Substitutions in a nanobody designed against a probable nicotinate-nucleotide adenylyltransferase

The starting design is a 122-residue nanobody (VHH), modelled with all three CDR loops against a probable nicotinate-nucleotide adenylyltransferase from an Armatimonadota bacterium. All structures are computed, and every statement about binding comes from prediction rather than measurement.

Target sequence: MRRIGILGGTFDPPHLGHLWVAEGAVELLGLDRVFFVPNRSPVHRSDVVANAEDRYAMVLLATADNPAFRVSREELDREGPSYSVDTVAAFRRRYPHAELFFIAGADEAADLSTWKDVDRLLSMCRFVAAPRQGAEADAKAHPRVEVLPMDPIAVSATDVRARLESGRSVRYRVPDAVARYIDSHGLYRKPGNGQHT

Starting binder sequence: QVQLQESGGGLVQPGGSLTLSCAASGYTFSDYDMGWFRQAPGKENEGVAAISSSGSYTTYADSVKGRFTISRDNAKDTVYLRMNSLKPEDTAIYYCASDASVSLRGGYYDYWGQGTQVTVSS

Numbering is sequential along each chain and follows no antibody scheme. CDR1 meets the target's helical R93 and R94, and CDR2 lies against its Y56, L60, R73 and D77. CDR3 covers target F35, Y95 and the stretch from A64 to R70, and forms salt bridges with R2, R33 and D65. Each trial makes one substitution in the baseline, the best design up to that point.

Trial 1. Y57E replaces a CDR2 tyrosine that packs against target Y56, L60 and R73. Predicted binding is much weaker than the baseline's, and no reliable pose emerges. Glutamate could in principle pair with R73, but it probably cannot replace a broad ring on this partly hydrophobic patch.

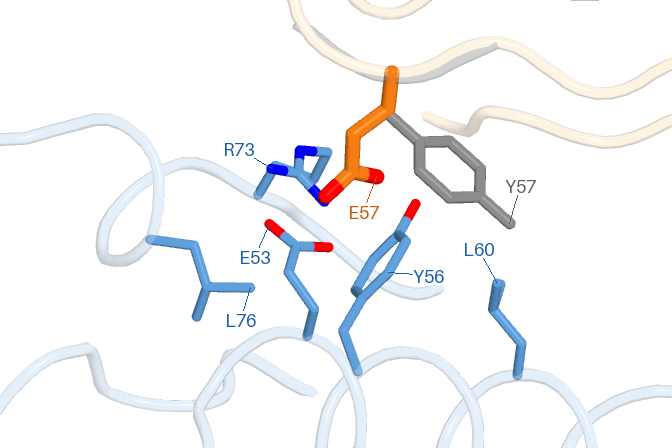
Y57E laid onto the baseline pose near target Y56, L60 and R73, with the old side chain gray, the new one orange and target residues blue. Throughout, dashed lines are the polar contacts of just the one model drawn; the description keeps to bonds found in a majority of the models.

Trial 2. Y57Q puts a neutral amide in place of the same ring over target Y56, L60 and R73. With it in place, predicted binding falls sharply, and the binder's placement is again uncertain. Since glutamine is uncharged, lost packing is a likelier common cause than glutamate's charge.

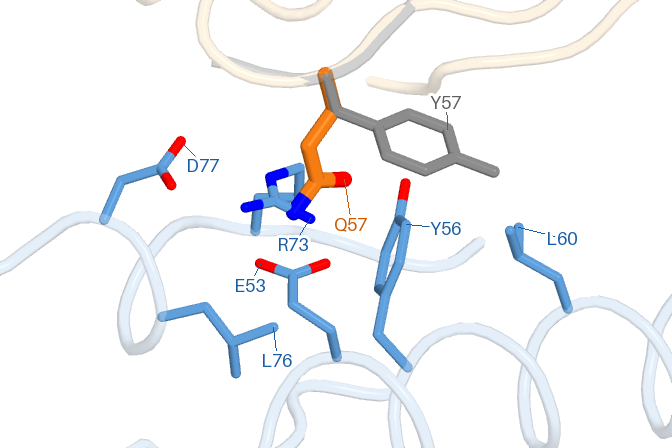
Y57Q laid onto the baseline pose near target Y56, L60, R73 and D77.

Trial 3. D31H alters a CDR1 aspartate that forms a salt bridge with target R93, packs against R94 and hydrogen-bonds to R94 through its own backbone. The modelled hold on the target becomes far looser, with no dependable pose. Histidine is bulkier and lacks the negative charge that presumably suits these adjacent arginines.

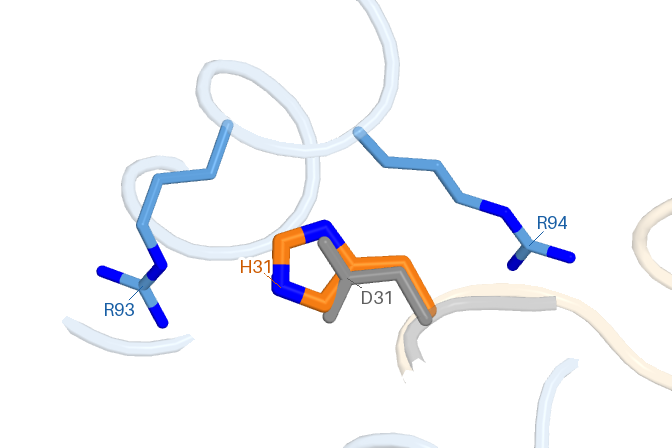
D31H beside target R93 and R94.

Trial 4. S54K changes a CDR2 serine that hydrogen-bonds to target D77. It is predicted to favor complex formation strongly, and it joins the baseline. The lysine packs against D77. Its positive charge may suit that acidic neighbor, although no salt bridge appears and the contact alone hardly explains so large a gain.

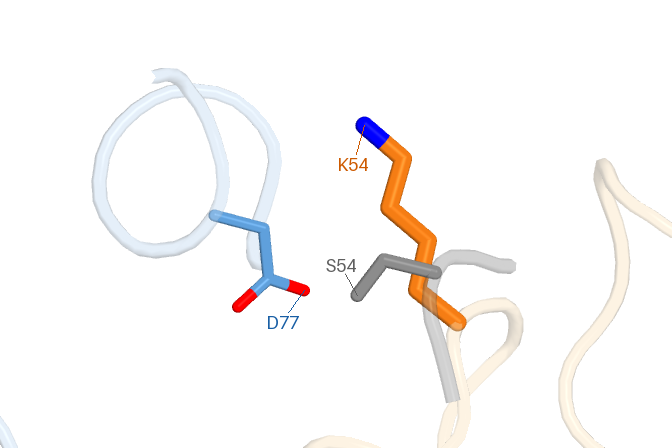
S54K beside target D77.

Trial 5. D33A trims a CDR1 aspartate that has no stable contact with the target. Against the new baseline, computed binding is much weaker. Alanine makes no stable contact either, but others rearrange: binder D99, S101 and R105 lose interactions with target R70, V71 and A64, respectively, while binder Y32, A100 and Y108 each gain one. The aspartate may help organize the loops or complement the basic target surface from a distance.

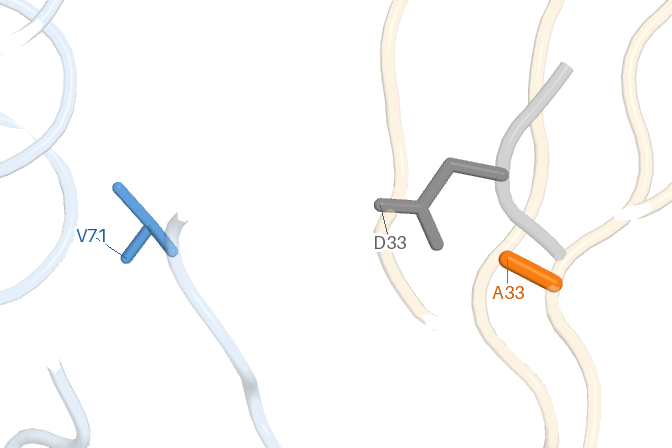
D33A with target V71.

Trial 6. R105D reverses the charge of a CDR3 arginine that packs against target A64 and forms a salt bridge with D65. Predicted binding drops steeply. The aspartate only grazes A64, and binder Y108 loses its contacts with target D65 and N66, though it gains packing on R70. A short acid probably lacks the reach of arginine and may be repelled by D65.

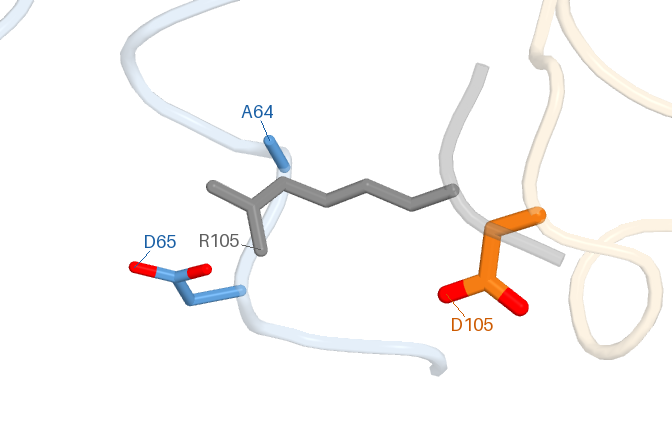
R105D near target A64 and D65.

Trial 7. D99N neutralizes a CDR3 aspartate that, in the current baseline, packs against target R70 and forms a salt bridge with it. The predicted hold is far looser, and the complex cannot be modelled with confidence. Asparagine is nearly the same shape, which points to the charge as the important feature.

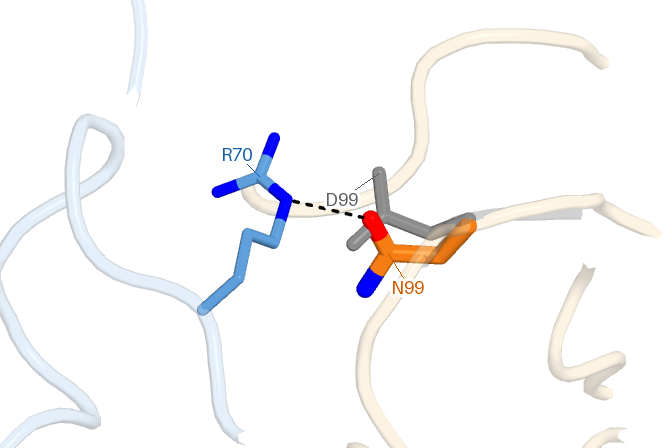
D99N beside target R70.

Trial 8. S52Y enlarges a CDR2 serine that lightly brushes target R73. In the model, it strongly disfavors complex formation. The tyrosine nevertheless packs against R73 and hydrogen-bonds to the target backbone at R73 and E74. These added contacts do not explain the loss, though the ring may crowd the site.

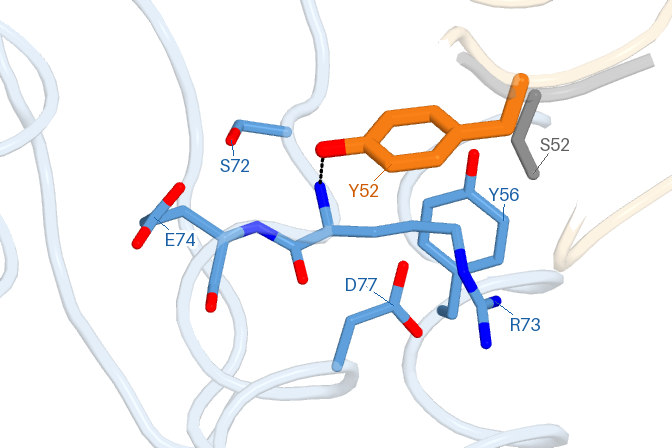
S52Y among target Y56, S72, R73, E74 and D77.

Trial 9. Y57L sets an aliphatic side chain where the binder's tyrosine rests on target Y56, L60 and R73. Predicted binding is much weaker than the baseline's, with no trustworthy pose. Hydrophobicity alone seems insufficient: all three replacements lack the flat aromatic ring, which can lie against both tyrosine and arginine.

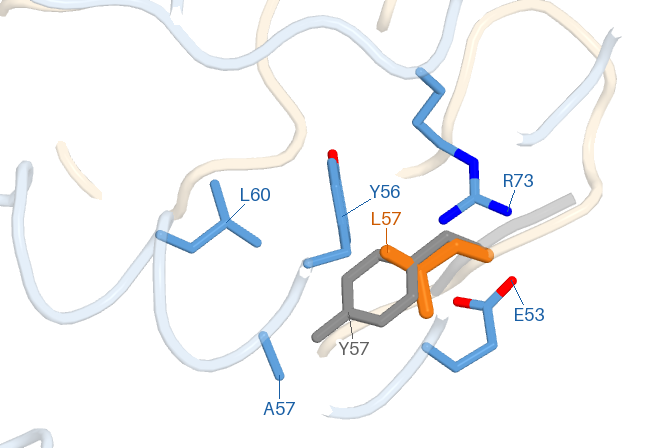
Y57L laid onto the baseline pose near target Y56, L60 and R73.

Trial 10. S52A removes the hydroxyl from the binder serine that brushes target R73. Predicted binding rises, and the substitution is carried forward alongside S54K. Alanine only skims R73 and D77. Elsewhere, binder Y32 gains a hydrogen bond to the target's R94 backbone, and binder D99 and A100 engage target Y95. Binder D99 leaves target R70, and Y57 loses its packing on L60. Taken with S52Y, this suggests that a small side chain lets the loops settle better.

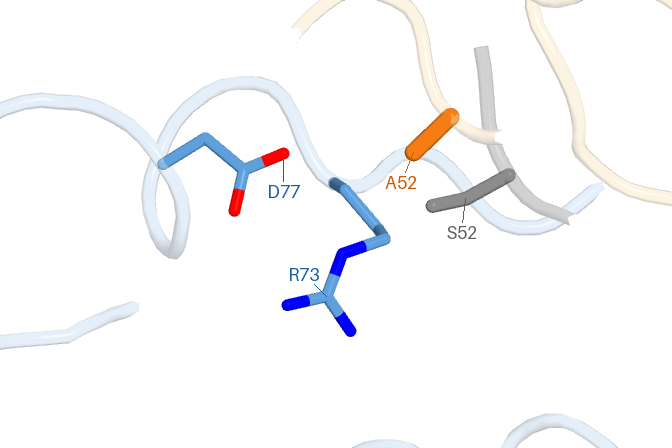
S52A near target R73 and D77.

Trial 11. Y108D replaces a CDR3 tyrosine that packs against target R70 and hydrogen-bonds to the F69 backbone. The computed hold tightens, and this substitution also enters the baseline. Aspartate keeps the packing on R70 and adds a salt bridge, the likely source of the gain. Binder R105 now hydrogen-bonds to the target backbone at N66 and F69 and sits near the like-charged R70, a repulsion the new acid may offset. Binder K54 and S101 lose their packing on target D77 and R70, respectively.

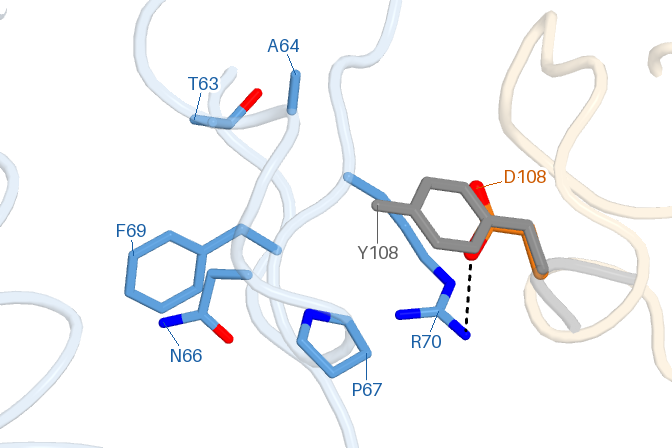
Y108D beside target R70 and the neighboring N66, P67 and F69.

Trial 12. S56Q lengthens a CDR2 serine that hydrogen-bonds to both target R73 and D77. It is expected to disfavor complex formation strongly. Glutamine keeps only the bond to D77, suggesting that the short hydroxyl is better placed to bridge the two.

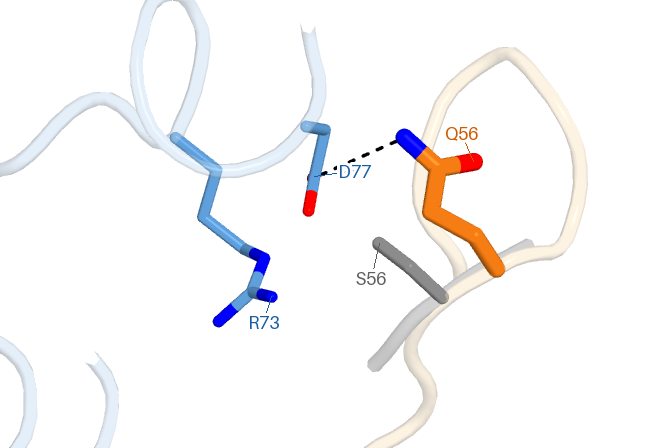
S56Q near target R73 and D77.

Trial 13. D108L exchanges the binder's new aspartate, packed against and paired with target R70, for a nonpolar residue. Modelled binding is much weaker than the baseline's. Leucine packs against target P67 and R70 and bonds to R70 through its backbone, but cannot form the salt bridge. Binder D99 pairs with R70 instead, while it and A100 lose contact with target Y95. Of the three residues compared here, the acid appears to complement R70 best.

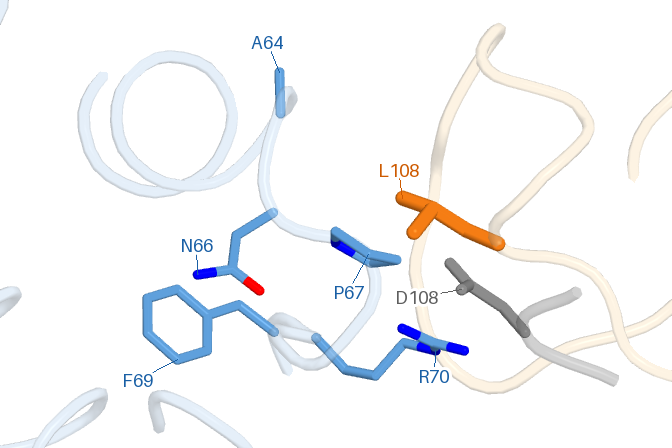
D108L beside target P67, F69 and R70.

Trial 14. S101P alters a CDR3 serine in marginal contact with target F35, R70 and V71. With proline in place, predicted binding falls sharply. Proline packs against R70, but the pose shifts. Despite some new contacts elsewhere, binder A100 comes off target F35 and Y95, and D31 loses its backbone bond to target R94. Proline's restricted backbone may reshape the loop.

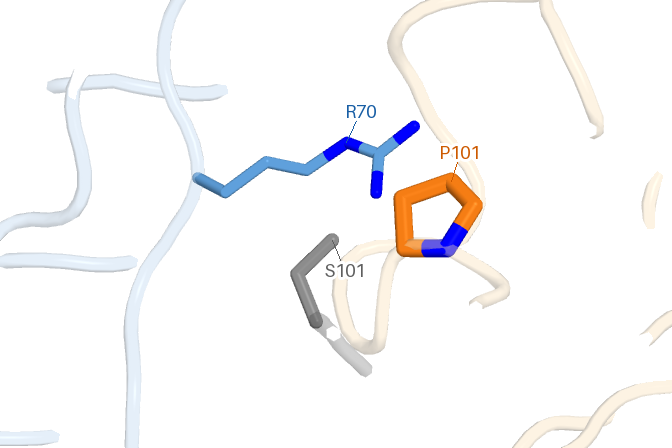
S101P beside target R70, with the old binder laid onto the new pose.

Trial 15. Y32I replaces a CDR1 tyrosine that packs against target R94 and hydrogen-bonds to its backbone. The predicted hold is far looser. Isoleucine retains the packing but has no hydroxyl for the bond, and binder D99 also loses its hydrogen bond to target Y95. New packing by binder Y57 and S101 apparently does not compensate.

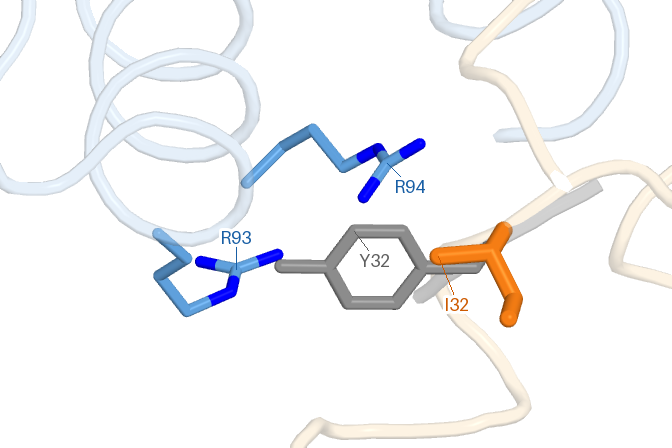
Y32I near target R93 and R94.

The best design overall carries S52A/S54K/Y108D. Its interface is modelled with confidence, and it is predicted to bind much more strongly than the starting design.

Final binder sequence: QVQLQESGGGLVQPGGSLTLSCAASGYTFSDYDMGWFRQAPGKENEGVAAIASKGSYTTYADSVKGRFTISRDNAKDTVYLRMNSLKPEDTAIYYCASDASVSLRGGDYDYWGQGTQVTVSS

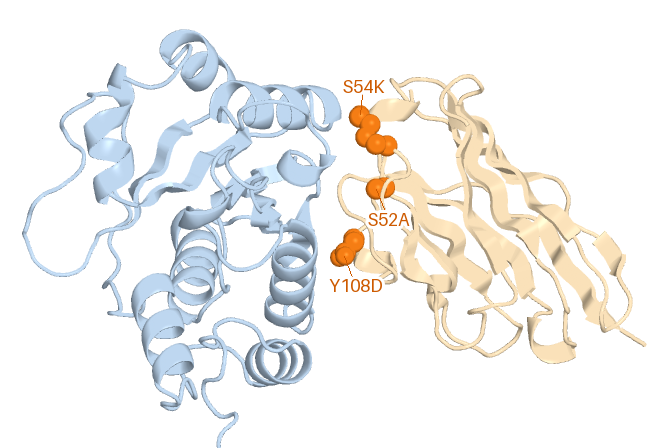
The final complex, with the target pale blue, the binder pale orange and the side chains that differ from the start as orange spheres.

The predictions favor a binder that meets this arginine-rich surface with well-placed acids: binder D31 at target R93, D108 at R70, D99 at R33, and the untested D110 at R2 and R33. They favor tyrosine at binder 57, against target Y56 and R73, and at binder 32, where it reaches the R94 backbone. Binder S56 bridges target R73 and D77, R105 bonds to the target backbone at A64, N66 and F69, and the untested A100 rests on F35 and Y95. Alanine at binder 52, lysine at 54 and aspartate at 33 are also preferred, despite little direct contact in the final model. The predictions argue against neutralizing the tested acids, removing either tyrosine's ring, adding bulk at binder 52 or 56, reversing the charge at 105, or placing proline at 101.